# Tuning a nanobody against a Streptomyces peptidase inhibitor

The target is a family I36 peptidase inhibitor from Streptomyces.

Target sequence: MRKRSLALTVLSAAFAGIAATAPSASAAGSSACPDGNFCLWPTFASYPTPVETPVLVTSGDWSGNVDGFVFQNTGSRAVDVEYTSYLDHGTTPVDGTVCVTRDKASRQFFYNPTTVHKVTWRADNTC

Starting nanobody, numbered sequentially along the chain: QVQLVESGGGLAQAGGSLRLSCAASGRTSSIRAMAWFRQPPGKEREFVAAGIWSSGFTYYADSVKGRFTISRDNAKNTVYLQMNSLKPEDTAVYYCAAFTGPRNGVVGELSYWGQGTQVTVSS

In silico complex, binder last:
């Protein structure tokens, strides 16, 4: 399998599928969000500059349950991120959705412990 | 706009204590969290501690847990970093940061930084 710097595949029947990708999951020791992805880091230690391996890296729609704190969208389109945050020292769940546009320069964060459930890419880079 | 003024840095001996203060002024109602970062000589800026307004959570880097305490004075929009059991490795410029953004546990939209205060810990 050949590695490429764009470690993502756009799933589309319309494409011939030459997208470079990826191996292994984030390379060991890599803390960056590869271009074209939504990334989530596990603790506040990755703000403002990531220093951990991301717990989620996705170039497409994703569903699951992953805990994380710091995030960034390096893709060309906005994402909707569905989450549950835990207030009151972890005893009060609050569900939400945040729309995140492309920003290669900076990261954002959840204030409270948060589980991300779904990432959905929008048609363009607008919220 | 938010302005941050740090104070309390200086020289300490190993095993000693210092207390840093950071007072926020300006549009402080938009602040969601305040934090301390540090930049050791020749190293990248790294996280130390954060306090979250909406929930009361505090977060600490592993290297300072049990030795440093972040606290706040709500009436003055001031955060403190009590630094106990200081080590030479704690030597750094310490920066206060304030983060603004939407409510509900989501997102600092803008960040504001103080000018930094030097902490030097001699053996």
């Amino acid at each position: 399998m050949r590695k490429r710097s764009l470690a993502l595949t756009v799933l589309s029947a319309a494409f011939a599928g030459i997208a470079a990708t990826a191996p292994s999951a984030s390379a060991a020791g890599s803390s960056a969000c590869p271009d074209g992805n939504f990334c989530l880091w596990p603790t506040f230690a990755s703000y403002p500059t990531p220093v951990e391996t991301p717990v989620l890296v996705t170039s497409g729609d994703w569903s699951g349950n992953v805990d994380g704190f710091v995030f960034q969208n390096t893709g060309s389109r906005a994402v909707d991120v569905e989450y549950t945050s835990y207030l009151d020292h972890g005893t009060t769940p609050v569900d939400g959705t945040v729309c995140v546009t492309r920003d290669k320069a900076s990261r954002q964060f959840f204030y409270n412990p948060t589980t991300v459930h779904k990432v959905t890419w929008r048609a363009d880079n607008t919220c | 706009q938010v302005q941050l003024v740090e104070s309390g840095g200086g020289l300490a001996q190993a095993g000693g204590s210092l207390r840093l203060s950071c007072a926020a002024s300006g549009r402080t109602s938009s602040i969601r969290a305040m934090a301390w970062f540090r930049q050791p000589p020749g190293k990248e800026r790294e996280f130390v501690a954060a306090g979250i307004w909406s929930s009361g959570f505090t977060y600490y880097a592993d290297s300072v847990k049990g030795r440093f305490t972040i606290s706040r004075d709500n009436a003055k929009n001031t955060v403190y970093l009590q630094m106990n059991s200081l080590k030479p490795e704690d030597t750094a410029v310490y920066y206060c940061a304030a983060f603004t953004g939407p409510r509900n546990g989501v997102v600092g939209e803008l960040s504001y930084w103080g000018q930094g205060t030097q902490v030097t810990v001699s053996s």

All structures and binding effects here are computed predictions, and none has been tested in the lab.

## 1. R32M

The binder's Arg32, in CDR1, rests against the target's Tyr111. With methionine in its place, predicted binding is about the same, so the starting design remains the current lead. Met32 still meets Tyr111, and the binder's Arg103 gains a salt bridge to target Asp88. The contact at position 32 apparently needs no positive charge.

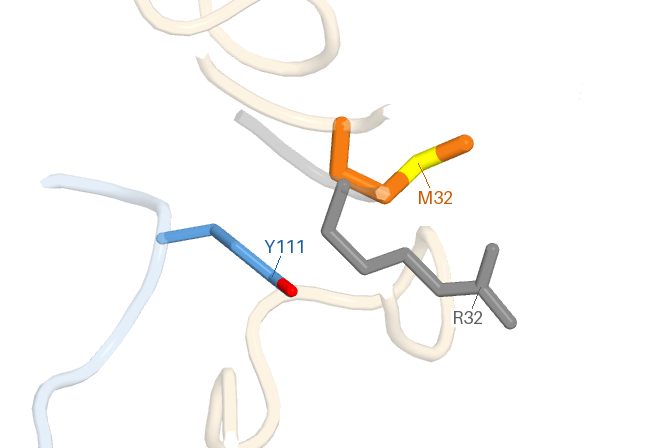
R32M beside Tyr111, with the old side chain in gray, the new one in orange and the target in blue. The close-ups each come from a single predicted structure, whose polar contacts are dashed; only those that persist from model to model count as bonds in the text.

## 2. G105L and V107P

In CDR3, Gly105 makes a backbone hydrogen bond with target Tyr111, while Val107 lies against target Phe71, Val98 and Gln108. Changing them to leucine and proline is expected to reduce affinity. Leu105 reaches target Val98 but gives up the hydrogen bond, and Pro107 only grazes Gln108. Both changes restrict the backbone, so either could spoil the loop's fit.

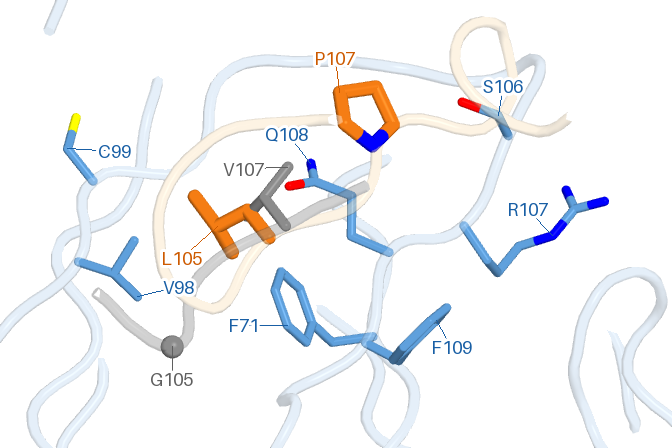
G105L and V107P near target Phe71, Val98 and Gln108, with the old binder overlaid on the new pose.

## 3. A50Q

This change puts glutamine at CDR2's Ala50, whose methyl group touches target Phe44. The modelled interaction gets weaker. Gln50 keeps that contact and the binder's Phe99 joins in, so the contacts alone don't explain the loss. A larger, polar side chain may be a poor neighbor for this aromatic ring.

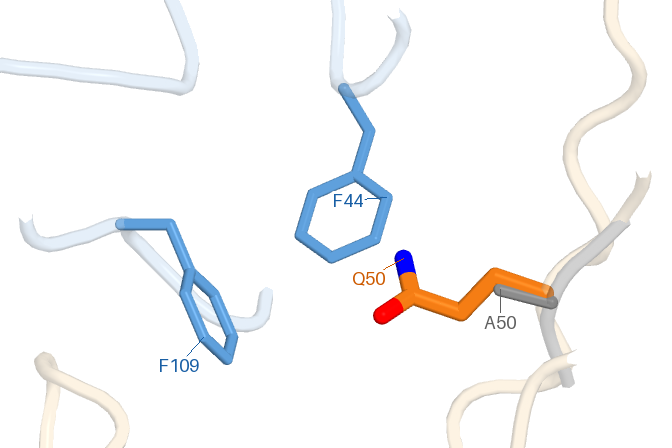
A50Q near target Phe44 and Phe109, with the old binder overlaid on the new pose.

## 4. I52V and Y59N

In CDR2, Ile52 leans on target Tyr111, while Tyr59 touches target Phe69 and hydrogen-bonds to the Tyr111 backbone. Shrinking both leaves expected affinity essentially unchanged, and neither change is kept. Val52 still reaches Tyr111. Asn59 loses the hydrogen bond and most of its contact with Phe69, but the binder's Phe57 now meets that ring, which may compensate.

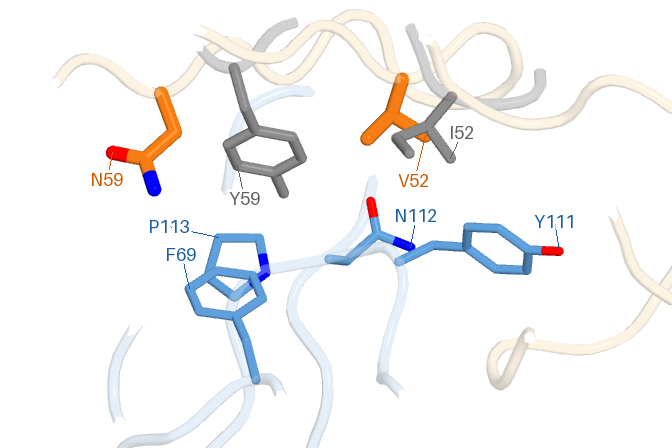
I52V and Y59N with target Phe69, Tyr111, Asn112 and Pro113.

## 5. V106L and G108T

CDR3's Val106 contacts target Tyr83, and Gly108 only skims target Gln108, Phe109 and Tyr111. With leucine and threonine at these positions, the mutant is predicted to bind more tightly and becomes the current lead.

Leu106 spans target Tyr83 and Val94 and makes a backbone hydrogen bond with Tyr111. Thr108 settles against Phe109 and Tyr111, bonds through its backbone to Gln108, and engages the Phe109 backbone with both its main chain and its hydroxyl. The pair probably fastens CDR3 along this target loop while burying more nonpolar surface, though their shares can't be separated.

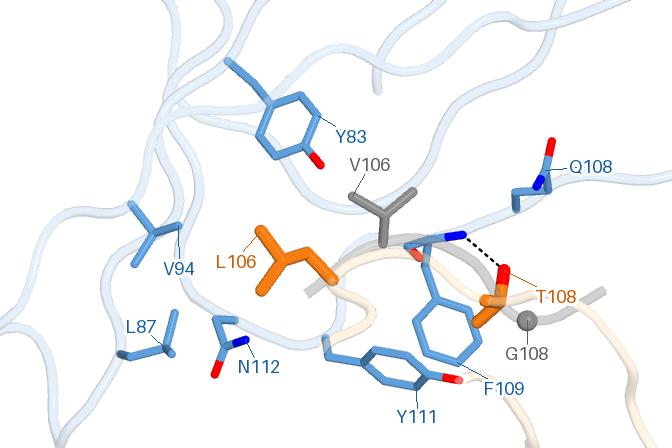
V106L and G108T among target Tyr83, Val94, Gln108, Phe109 and Tyr111.

## 6. I52L and S111T

The binder's Ile52 sits against target Tyr111, and its Ser111, in CDR3, brushes target Tyr47. Together, these changes are predicted to destabilize the complex. Leu52 still touches Tyr111, and Thr111 gains a hydrogen bond and closer contact with Tyr47, while the binder's Tyr59 loses target Phe44. With gains as well as losses, the contacts offer no clear explanation.

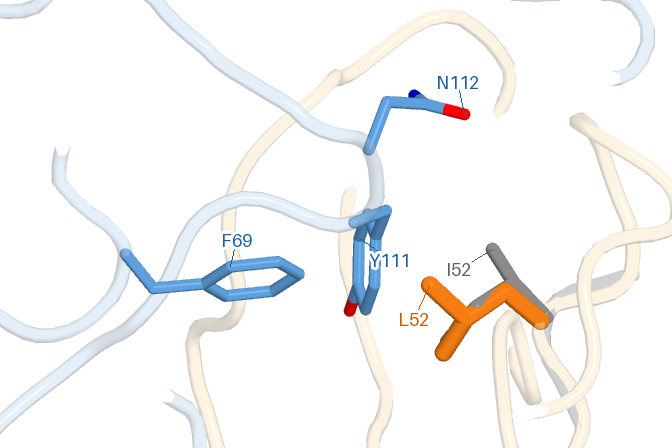
I52L near target Phe69, Tyr111 and Asn112, with the old binder overlaid on the new pose.

## 7. I52L and T100S

Leucine again replaces Ile52 beside target Tyr111, now with serine replacing CDR3's Thr100, which lightly touches the same tyrosine. This mutant is predicted to bind more weakly. Leu52 contacts target Phe44 as well as Tyr111, and the Ser100 backbone bonds to Tyr111. The change shared with the previous mutant suggests that leucine's shape fits poorly at 52, although it is never tested alone.

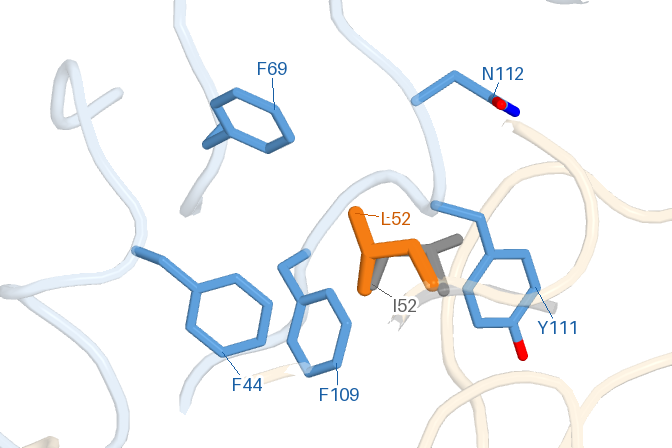
I52L near target Phe44, Phe109 and Tyr111, with the old binder overlaid on the new pose.

## 8. F57K and T108G

CDR2's Phe57 lies against target His89 and Pro113, and the binder's Thr108 is hydrogen-bonded to target Gln108 and Phe109. With lysine and glycine there, the modelled interaction gets much weaker. Lys57 hardly reaches Pro113, and Gly108 retains only the backbone bond with Phe109. Losing side-chain packing at separate patches probably accounts for the size of the drop.

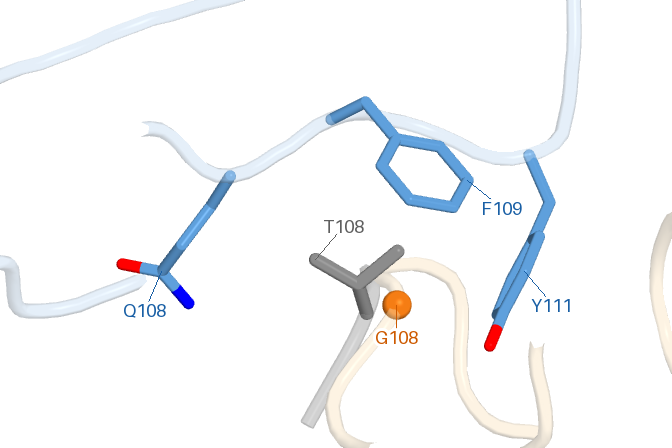
T108G beside target Gln108, Phe109 and Tyr111.

## 9. F57Y and S111D

Here the binder's Phe57, next to target His89 and Pro113, becomes tyrosine, and its Ser111, at the edge of target Tyr47, becomes aspartate. The pair is expected to enhance affinity, and both changes join the current lead.

Tyr57 preserves the ring contacts, adds target Asn112, and hydrogen-bonds to the target backbone at Tyr86, His89 and Gly90. Asp111 stays peripheral. A hydroxyl suits the exposed peptide groups of a loop, making Tyr57 the likelier contributor, but no mutant isolates it.

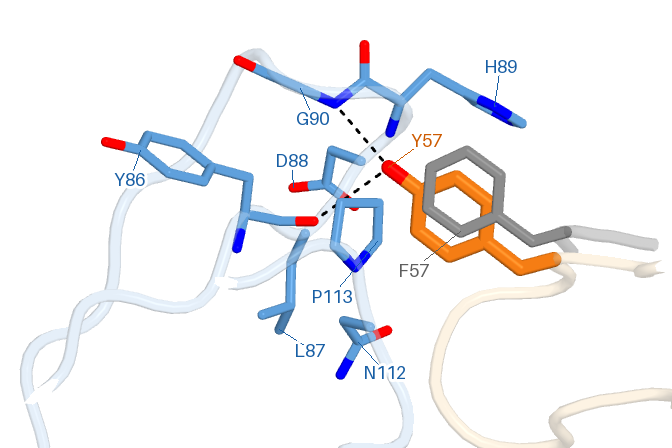
F57Y with target Tyr86, His89, Gly90, Asn112 and Pro113.

## 10. Y57K and T100N

Lysine replaces the binder's Tyr57, which bridges the target loops around His89 and Pro113, and asparagine replaces Thr100, just within reach of target Tyr111. Expected affinity falls sharply. Lys57 keeps only a faint contact with Pro113, and the binder's Ser55 and Tyr59 lose their hydrogen bonds to the target. The Asn100 backbone bonds to Tyr111, but that seems little return for a ring that may steady much of CDR2.

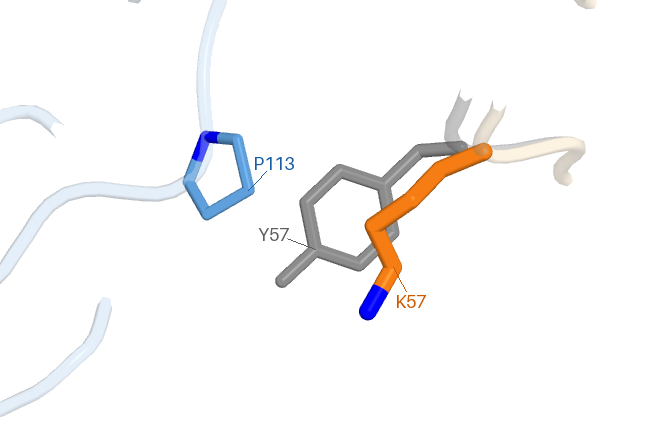
Y57K near target Pro113, with the old binder overlaid on the new pose.

## 11. T108G and L110D

In CDR3, Thr108 nestles against target Phe109 and Tyr111, whereas Leu110 has no lasting contact with the target. Swapping in glycine and aspartate is predicted to destabilize the complex. Gly108 keeps just its backbone bond to Phe109, and Asp110 only grazes target Met1 and Arg2. The missing threonine side chain is the likelier cause, though the new charge could contribute.

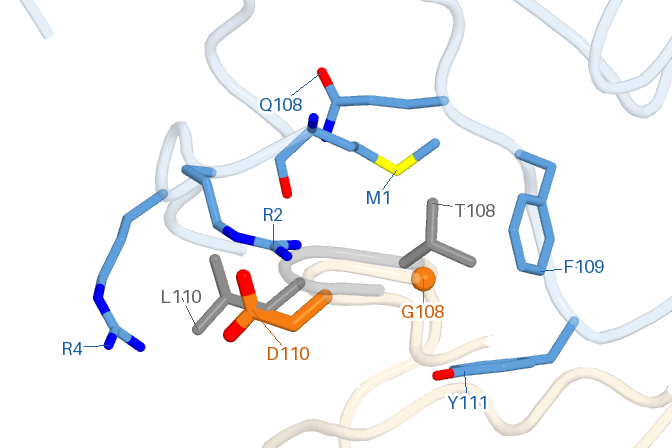
T108G and L110D with target Met1, Arg2, Gln108, Phe109 and Tyr111.

## 12. A33L

Ala33, in CDR1, tucks against target Tyr111. The leucine mutant is predicted to bind far more weakly. Leu33 contacts target Phe109 instead, the binder's Thr108 loses its side-chain bond to that residue's backbone, and Tyr57 parts from target Asn112. The site probably has room only for a small residue, so extra bulk disturbs the surrounding fit.

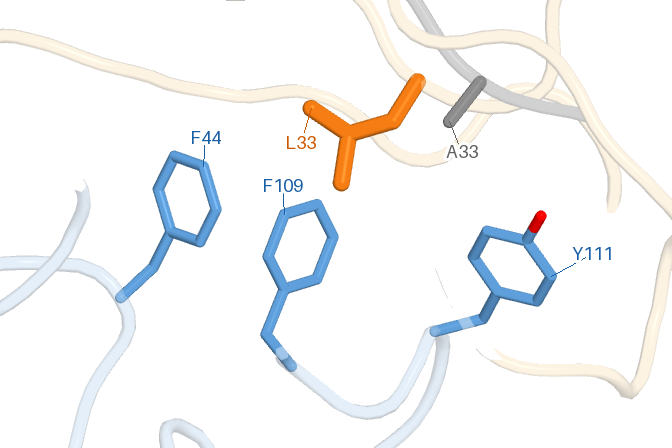
A33L among target Phe44, Phe109 and Tyr111.

## 13. Y59D and T108G

The binder's Tyr59 touches target Phe44 and Phe69 and bonds to the Tyr111 backbone, while its Thr108 lies along target Phe109 and Tyr111. These changes are expected to reduce affinity greatly. The nanobody shifts on the target: Asp59 bonds to target Thr43 and the Phe44 backbone, Gly108 keeps only its backbone bond, and Tyr57 loses bonds to target Tyr86 and His89. Asparagine was tolerated at 59 in an earlier mutant, so the trouble may be a charge among aromatic rings, compounded by losing Thr108.

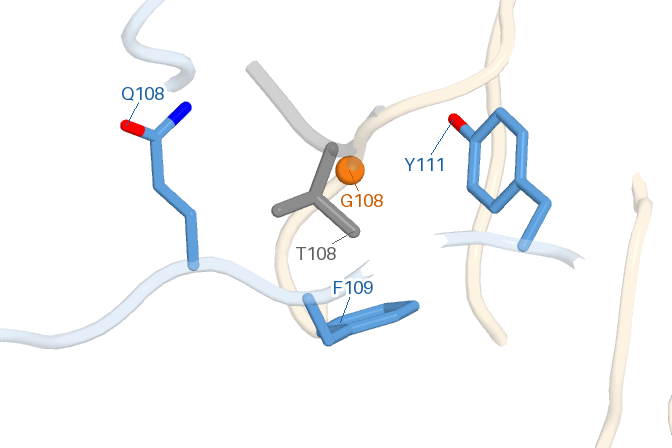
T108G with target Gln108, Phe109 and Tyr111.

## 14. T108M

This time only the binder's Thr108 changes, trading the hydroxyl that bonds to target Phe109's backbone for a longer, nonpolar chain. The modelled interaction gets much weaker. Met108 touches target Phe44, Phe109 and Tyr111 and keeps the main-chain bond with Phe109, but threonine's other hydrogen bonds disappear. The binder's Ala33 also loses Tyr111. Small size and a hydroxyl appear to matter more here than added hydrophobic surface.

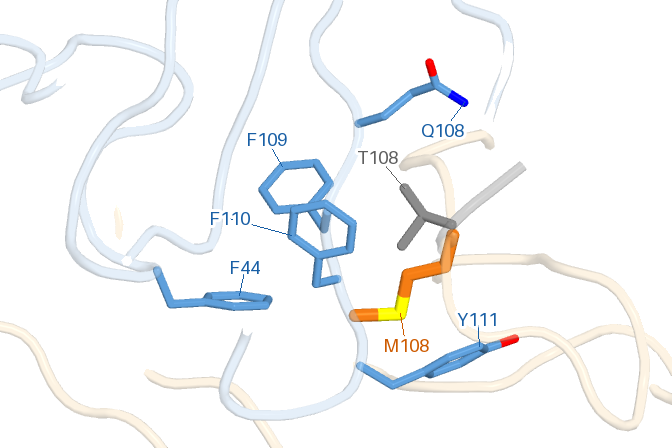
T108M among target Phe44, Gln108, Phe109 and Tyr111.

## 15. I52G

Glycine removes the side chain that the binder's Ile52 lays against target Tyr111. This change is predicted to destabilize the complex. Gly52 makes no consistent contact, and the binder's Tyr59 loses its bond to the Tyr111 backbone. Taken with the valine and leucine mutants, this suggests a preference for a beta-branched, nonpolar residue.

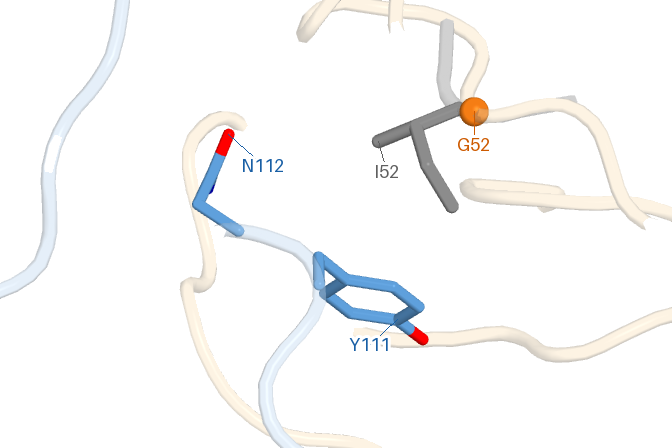
I52G beside target Tyr111 and Asn112.

## 16. L106S and V107G

In CDR3, Leu106 covers target Tyr83 and Val94, and Val107 covers target Phe71, Val98 and Phe110. With serine and glycine, the nanobody is predicted to bind much more weakly. It adopts a different pose, with Ser106 against Phe71 and Phe110 and both new residues forming backbone hydrogen bonds. The binder's Arg32, Ala33 and Ile52 all lose target Tyr111. The nonpolar pair probably holds the loop in register on the target's strands.

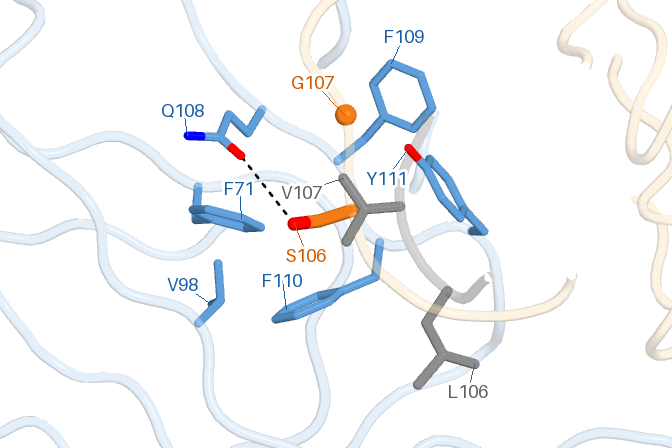
L106S and V107G near target Phe71, Val98, Phe110 and Tyr111, with the old binder overlaid on the new pose.

## 17. T100F

The binder's Thr100 makes only glancing contact with target Tyr111. Phenylalanine here is expected to reduce affinity substantially. The new ring finds no stable partner on the target, the pose shifts, and the binder's Tyr57 loses its bonds to target Tyr86 and His89. A bulky residue may reshape CDR3, with effects that spread across the interface.

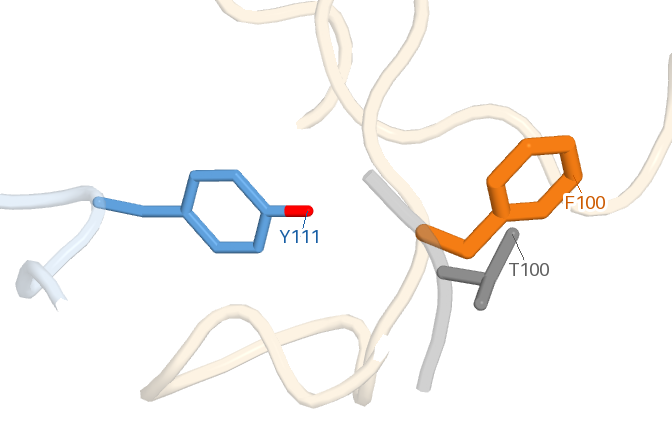
T100F with target Tyr111.

## 18. G101S

CDR3's Gly101 has no persistent contact with the target. Changing it to serine is predicted to stabilize the complex, and this mutant becomes the current lead. Ser101 hydrogen-bonds to target Tyr111. It likely helps by adding a polar contact with little bulk, and may also make the loop less flexible.

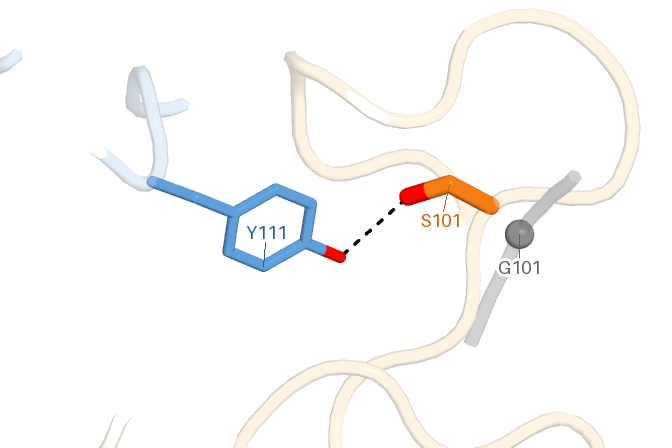
G101S beside target Tyr111.

## The resulting design

The best design overall carries F57Y, G101S, V106L, G108T and S111D. It is predicted to bind far more tightly than the starting nanobody, and its interface is modelled with confidence.

Final sequence: QVQLVESGGGLAQAGGSLRLSCAASGRTSSIRAMAWFRQPPGKEREFVAAGIWSSGYTYYADSVKGRFTISRDNAKNTVYLQMNSLKPEDTAVYYCAAFTSPRNGLVTELDYWGQGTQVTVSS

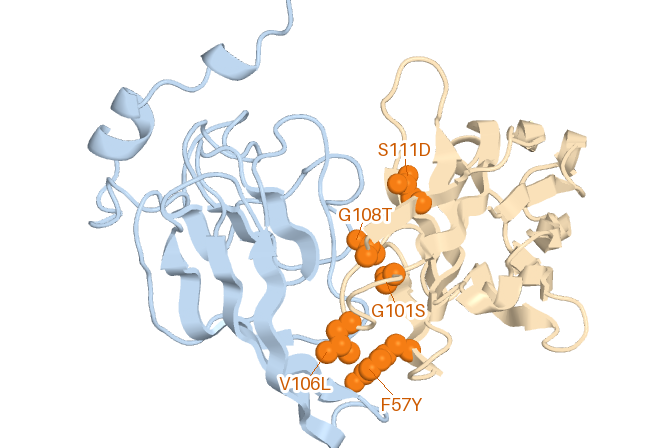
The final complex, with the target in pale blue, the binder in pale orange and the changed side chains as orange spheres.

## What this target wants from a binder

The predictions favor a binder that surrounds target Tyr111 and hydrogen-bonds to the backbone of its loop. In CDR3, that means small hydroxyl-bearing residues, serine at 101 and threonine at 108, with nonpolar Leu106 and Val107 covering the target's strands.

In the other loops, the models favor alanine at 33 and 50, a beta-branched nonpolar residue at 52, and an aromatic ring at 57, probably best as tyrosine reaching the target backbone around Gly90. The binder's Phe37, Phe47, Tyr59 and Phe99 cover further aromatic surface around target Phe44, Tyr47 and Phe69, though only position 59 among them is varied here.

The predictions argue against bulk at 33, 50, 100 and 108, and against glycine at 52. Paired changes also caution against lysine at 57, leucine at 52, aspartate at 59, and stripping the side chains from 106 to 108. New contacts seem to pay off only when they leave the surrounding fit intact.